Side-chain swaps in a nanobody against Pam3 gp18

The target is the cyanophage baseplate Pam3 plug gp18 domain-containing protein.

Target sequence: MRDIPLEPIPNQSLSVTIGDNRWDITVKWCGSVMAVDLKLNDLPILQGQRVVAGSDVIPYEHLQAAGNFFFITENDDLPYWEAFGDTQRMVYLTPEELANGIQP

Starting nanobody, numbered sequentially along the chain: QVQLVESGGGLVQPGGRLRLSCAASGFKSNVRYMQWYRQSPGTERELVAAILIPVDYTDYGDSVKGRFTISRDNAKTTVYLEMNSLKPEDTATYYCSAFYGDDRYWGRGTQVTVSS

Predicted complex (target, then binder):
């Protein structure tokens, strides 16, 4: 599990390299919820994905071969930019880590 | 159909212990984030514990930290809540919760009563 360093601002973009993969991440406030855009190696894979605590940021199994992201919050709070870097974190999980969930 | 089923609730004396279980079924892919909530009559549901299962990252509500432990079995089909040093204030209906896709799912709950 790897932390993605977010600033406590409403809208931000950052790039992170994990292994051979470059991720471009946009985290933005949509008035009532945070949303995420993702590119993997310049390929757009998500645009405007609304996020809640503990759900897969990439909700599609076929698009997470290079890993996935999660928001970790306190007390079931929705992800909200003022709390980034304090009580709320965005994290990256490897494909091997993702396979360790509760099996269907 | 997606289902979360809690078990293990009951009546226990103060200072006692219980273990709650939550079994998940009907999900088409791995469930990766599960939580325990509780609710007493006349109150809002409060977070008790959460686990990000792939890495066993855990978090706890302040009122239960150090007394309760969330865990999972090695088969990864069941999540547990070990409750130690139980107090009358822990009396509540305990609910299991999971995120899957964009939705949150709830079990029916199991009653825990702590009284002398």

All structures and binding effects described here are computed rather than measured.

1. With Leu52Val and Pro54Arg in the nanobody's CDR2, is binding tightened or loosened? Loosened, the prediction says, so the starting design remains the current lead. Leu52 rests against target Phe70 and Leu93, and Pro54 against target Leu93, Glu97 and Leu98. A shorter side chain and a bulky charged one may both suit this largely oily patch poorly, but the candidate cannot be placed reliably enough to tell.

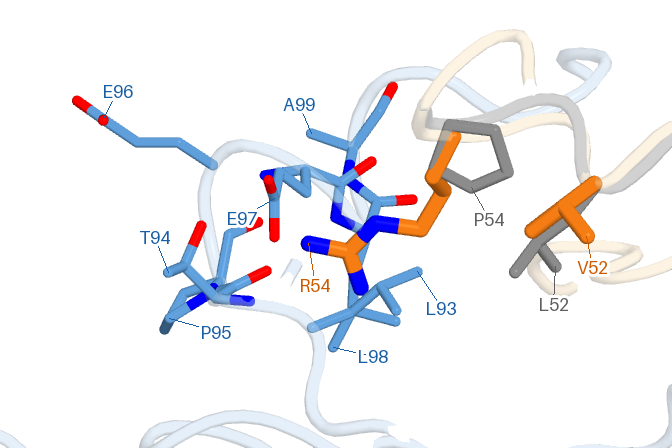
Pro54Arg and Leu52Val laid onto the earlier pose near target Leu93, Glu97 and Leu98, with old side chains gray, new ones orange and target residues blue. Here and below, any dashes link polar atoms that lie close in one sampled model; the text goes by what most predictions agree on, which may be fewer bonds.

2. Is the Pro54Leu and Arg104Trp candidate predicted to strengthen or weaken binding? To weaken it. Its position on the target is uncertain. It replaces the proline beside target Leu93 and removes the CDR3 charge that pairs with target Asp76, and either could be responsible.

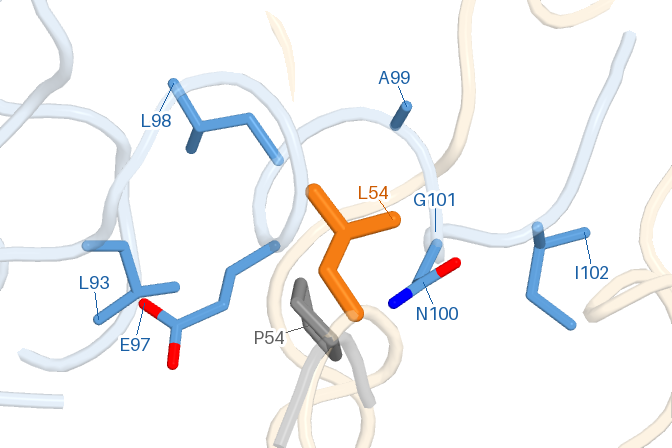
Pro54Leu laid onto the earlier pose near target Leu93, Glu97 and Leu98.

3. What does Asn30Gln do to complex formation? It is predicted to favour it, and this candidate becomes the current lead. In CDR1, Asn30 hydrogen-bonds to the backbone of target Ala99. Glutamine keeps that bond and also reaches the backbone of target Asn100 and Gly101, probably thanks to its extra methylene. Elsewhere, binder Asp59 gains a bond to the target backbone while binder Arg72 loses one.

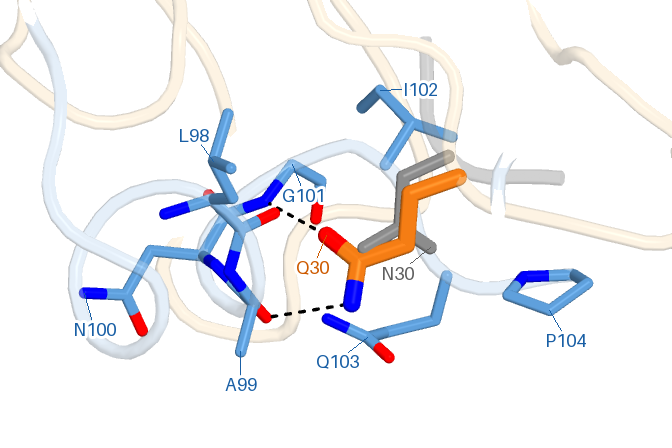
Asn30Gln beside target Ala99, Asn100 and Gly101.

4. With Pro54Ile and Asp59Gly, is binding tightened or loosened? Greatly loosened, by the look of the prediction, and no dependable complex emerges. In the current lead, Pro54 touches target Leu93, Glu97 and Asn100, and Asp59 bonds to the backbone of target Asn75. Glycine has no side chain for that bond, and both swaps may make CDR2 floppier.

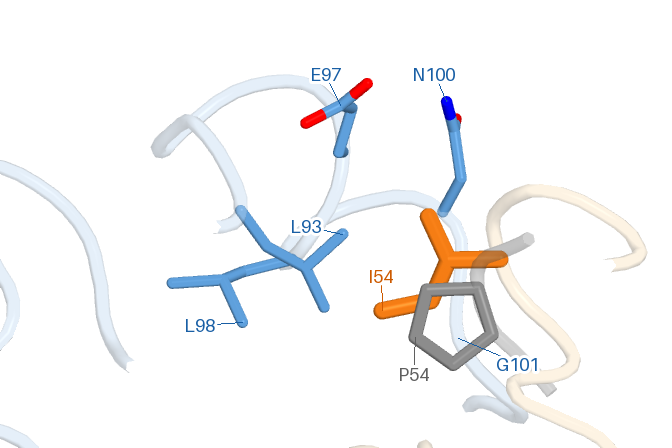
Pro54Ile near target Leu93, Glu97 and Asn100.

5. Is Met34Ile expected to strengthen or weaken binding? To weaken it. Met34 in CDR1 lies against target Ile102, which the shorter, branched isoleucine only grazes. Binder Gln30 and Asp59 also lose their bonds to target Asn100 and Asn75, respectively, despite gains elsewhere. Methionine's flexible reach seems useful here.

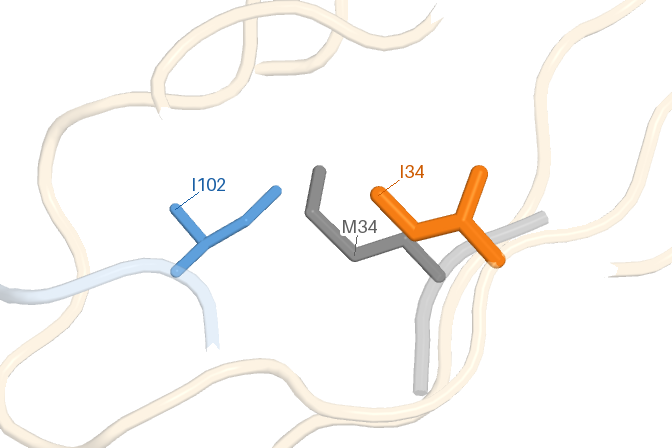
Met34Ile beside target Ile102.

6. How do Lys28Pro and Phe99Asn affect complex formation? It is predicted to be strongly favoured, and both swaps join the current lead. In CDR3, Phe99 leans on target Val52 and Ser55, whereas asparagine hydrogen-bonds to Ser55 and the backbone of target Ala53. Binder position 28 hardly meets target Pro104 before or after. The new bonds are a plausible cause, though proline may also help by stiffening CDR1.

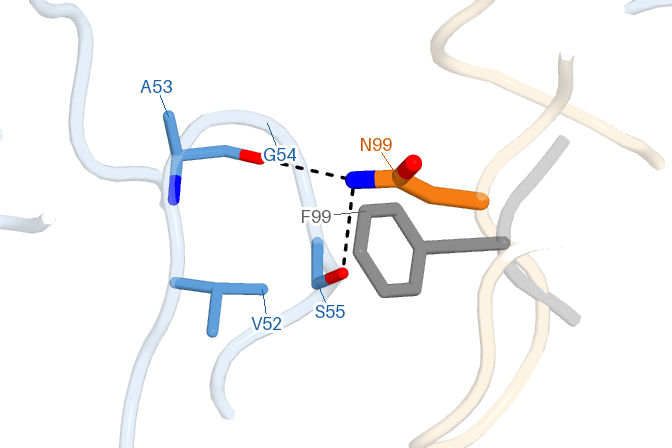
Phe99Asn beside target Val52, Ala53, Gly54 and Ser55.

7. Do Tyr33Trp and Arg104Met tighten or loosen binding? They loosen predicted binding sharply. Tyr33 in CDR1 covers target Ala53 and Gly54, where tryptophan may be too large, and methionine cannot keep Arg104's salt bridge to target Asp76. Without a trustworthy structure, these remain guesses.

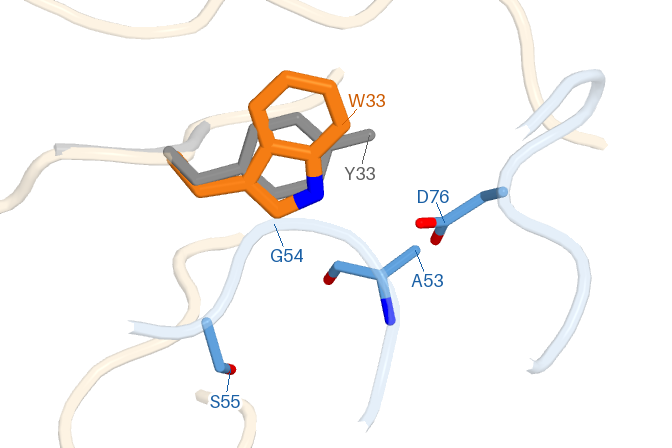
Tyr33Trp laid onto the earlier pose near target Ala53, Gly54 and Asp76.

8. Is Tyr33Arg alone predicted to strengthen or weaken binding? To weaken it greatly. Arginine still touches target Gly54 and forms a salt bridge with target Asp76, but gives up the contact with target Ala53. The new charge pair apparently cannot replace the fit of tyrosine's flat ring over these small residues.

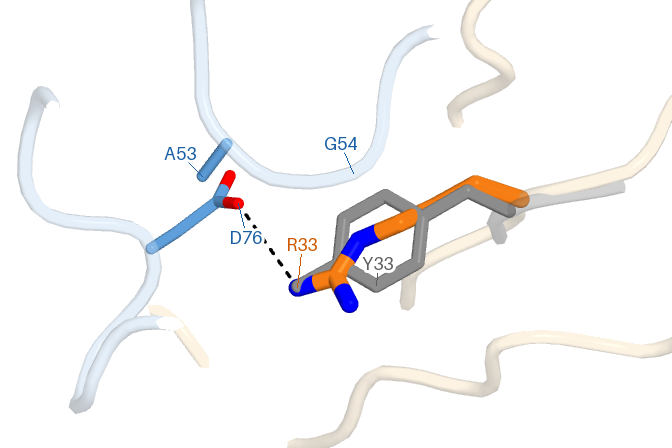
Tyr33Arg with target Ala53, Gly54 and Asp76.

9. What happens to complex formation with Tyr33Arg and Tyr57Arg together? It is predicted to be strongly disfavoured, with no clear binding arrangement. Tyr57 in CDR2 sits on target Ile72, and an arginine there might be repelled by nearby target Arg89. Tyr33Arg is already costly alone, however, so the effect of Tyr57Arg is unknown.

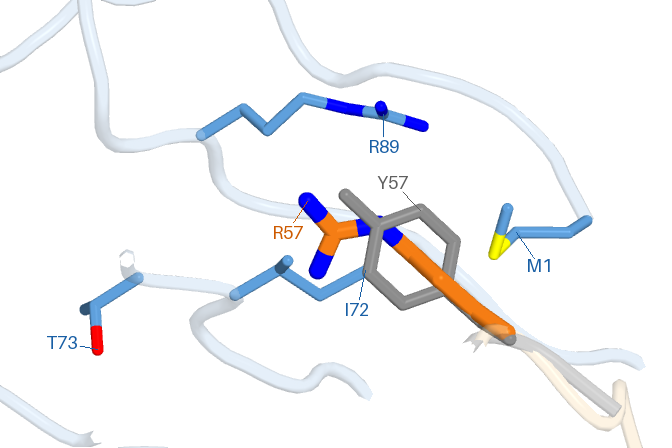
Tyr57Arg laid onto the earlier pose near target Ile72 and Arg89.

10. With Tyr57Glu and Asp102Pro, is binding tightened or loosened? Tightened, as modelled, and both swaps are carried forward. Glutamate keeps the contact with target Ile72 and adds a salt bridge to target Arg89. In CDR3, proline gives up Asp102's hydrogen bond to target Gln49 and makes no lasting contact. The charge pair is the likelier explanation, although neither swap is tested alone.

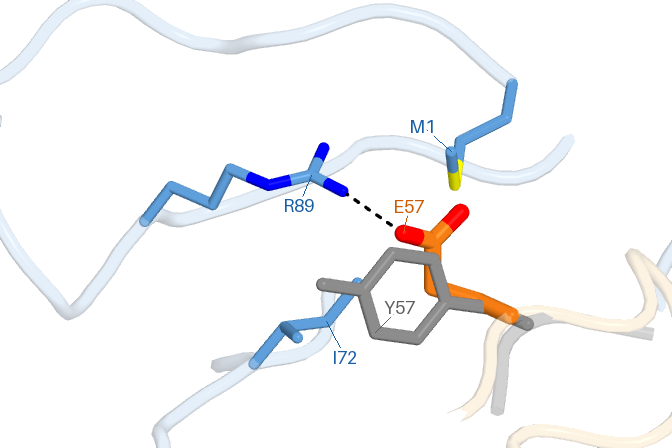
Tyr57Glu with target Met1, Ile72 and Arg89.

11. On this new lead, is Tyr33Arg expected to strengthen or weaken binding? To weaken it greatly again. Here Tyr33 hydrogen-bonds to target Asp76 as well as covering target Ala53 and Gly54. Arginine retains only the Gly54 contact, which suggests that tyrosine's ring and hydroxyl both serve this site.

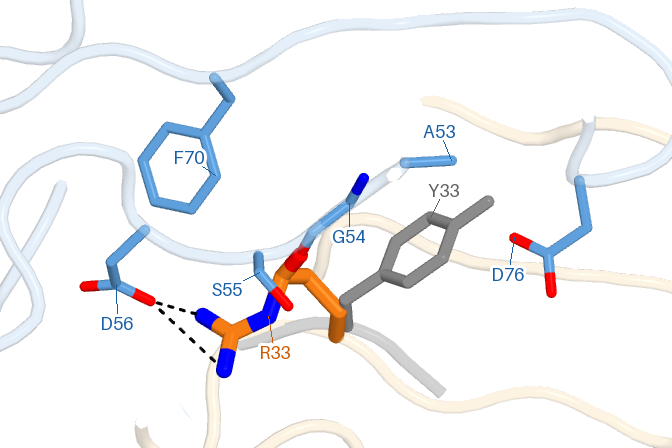
Tyr33Arg among target Ala53, Gly54, Asp56 and Asp76.

12. What do Leu52Ile and Glu57Pro mean for complex formation? It is predicted to be heavily disfavoured. Isoleucine keeps Leu52's contact with target Ile72 but loses target Phe70. Proline loses both Ile72 and the salt bridge to target Arg89. Neighbouring binder Val55 also slips off target Leu93 and Glu97, hinting at a wider disturbance of CDR2.

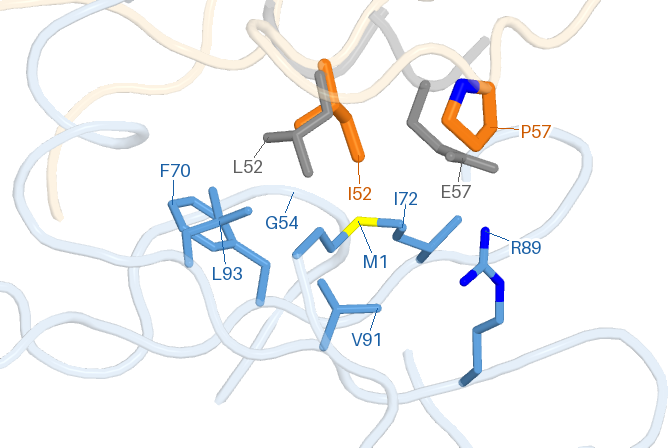
Leu52Ile and Glu57Pro near target Phe70, Ile72 and Arg89.

13. Do Glu57Arg and Arg104Tyr tighten or loosen binding? They loosen computed binding by a wide margin. Arg57 touches target Met1 but puts a positive charge beside target Arg89. Tyr104 meets target Val52 instead of pairing with target Asp76. Both salt bridges are gone, and each loss may contribute.

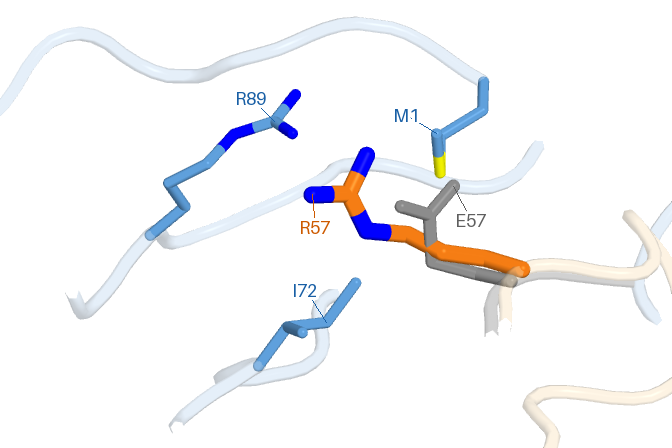
Glu57Arg with target Met1, Ile72 and Arg89.

14. Is the Tyr33Leu candidate predicted to strengthen or weaken binding? To weaken it severely, and its placement is unresolved. Leucine has neither the flat ring that covers target Ala53 and Gly54 nor the hydroxyl that bonds to target Asp76. Being hydrophobic is apparently not enough here.

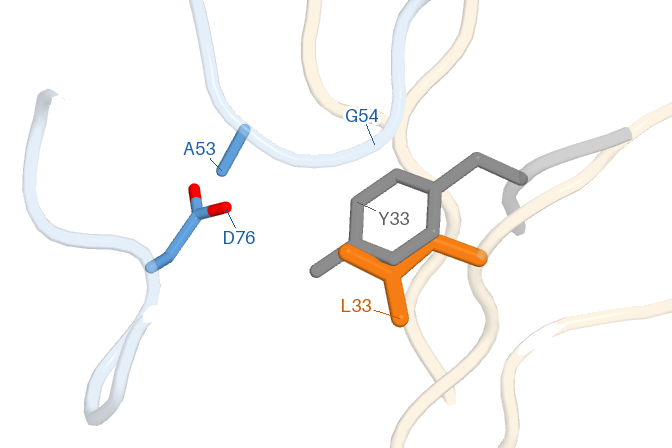
Tyr33Leu with target Ala53, Gly54 and Asp76.

15. How does complex formation respond to Tyr33Arg with Arg104Lys? It is predicted to be strongly disfavoured. Both new side chains form salt bridges with target Asp76, yet binder position 33 again loses target Ala53. Tyr33Arg alone could account for the result, so this says little about lysine.

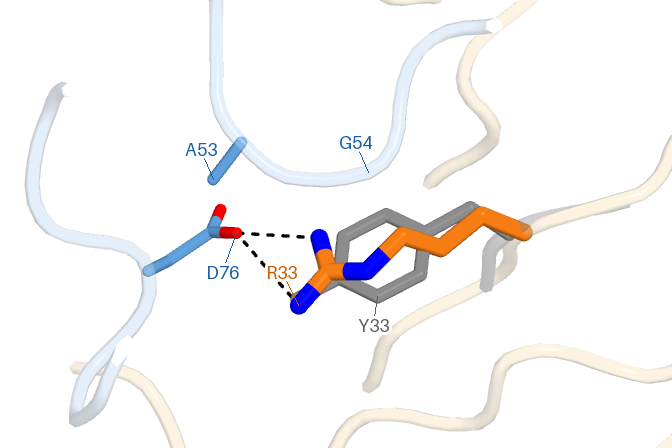
Tyr33Arg beside target Ala53, Gly54 and Asp76.

16. With Arg32Met and Leu52Ile, is binding tightened or loosened? Much loosened, according to the prediction. In CDR1, Arg32 pairs with target Asp56, lies against target Phe70 and Leu98, and bonds to the Leu98 backbone. Methionine keeps only Phe70, and binder Ser29 and Gln30 lose hydrogen bonds too. Ile52 retains leucine's contacts and adds target Gly54, so Arg32Met is the stronger suspect, though it is not isolated.

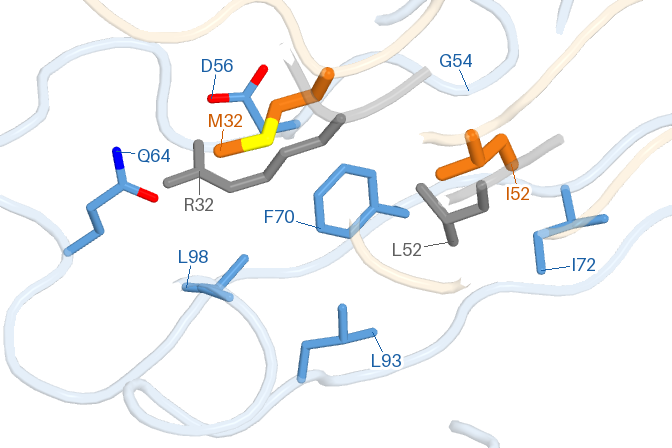
Arg32Met and Leu52Ile near target Asp56, Phe70, Ile72 and Leu98.

The best design overall is candidate 10, which carries Lys28Pro, Asn30Gln, Tyr57Glu, Phe99Asn and Asp102Pro. It is predicted to bind far better than the starting nanobody, with a confidently modelled interface.

Final sequence: QVQLVESGGGLVQPGGRLRLSCAASGFPSQVRYMQWYRQSPGTERELVAAILIPVDETDYGDSVKGRFTISRDNAKTTVYLEMNSLKPEDTATYYCSANYGPDRYWGRGTQVTVSS

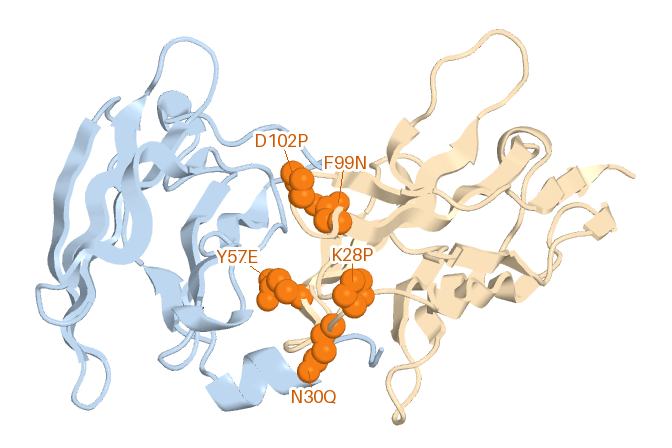
The whole final complex, with the target pale blue, the binder pale orange and the side chains that differ from the start as orange spheres.

What does this target want from a binder? The predictions favour amide side chains that reach its exposed backbone: Gln30 for target Ala99 to Gly101, and Asn99 for target Ala53, with a further bond to Ser55. They also favour matched charges, with binder Arg32 facing target Asp56, binder Glu57 facing target Arg89, and binder Arg104 facing target Asp76. Of these, only Gln30 is supported by a swap made alone.

Shape appears to matter as well. The favoured binder keeps Tyr33 over target Ala53 and Gly54, Met34 against target Ile102, Leu52 on target Phe70 and Ile72, and Pro54 beside target Leu93. The predictions argue most clearly against replacing Tyr33, even to gain a salt bridge, and also against isoleucine at binder position 34. Paired swaps suggest avoiding changes to Leu52 or Pro54, a positive charge at binder position 57, and neutral side chains at binder positions 32 and 104.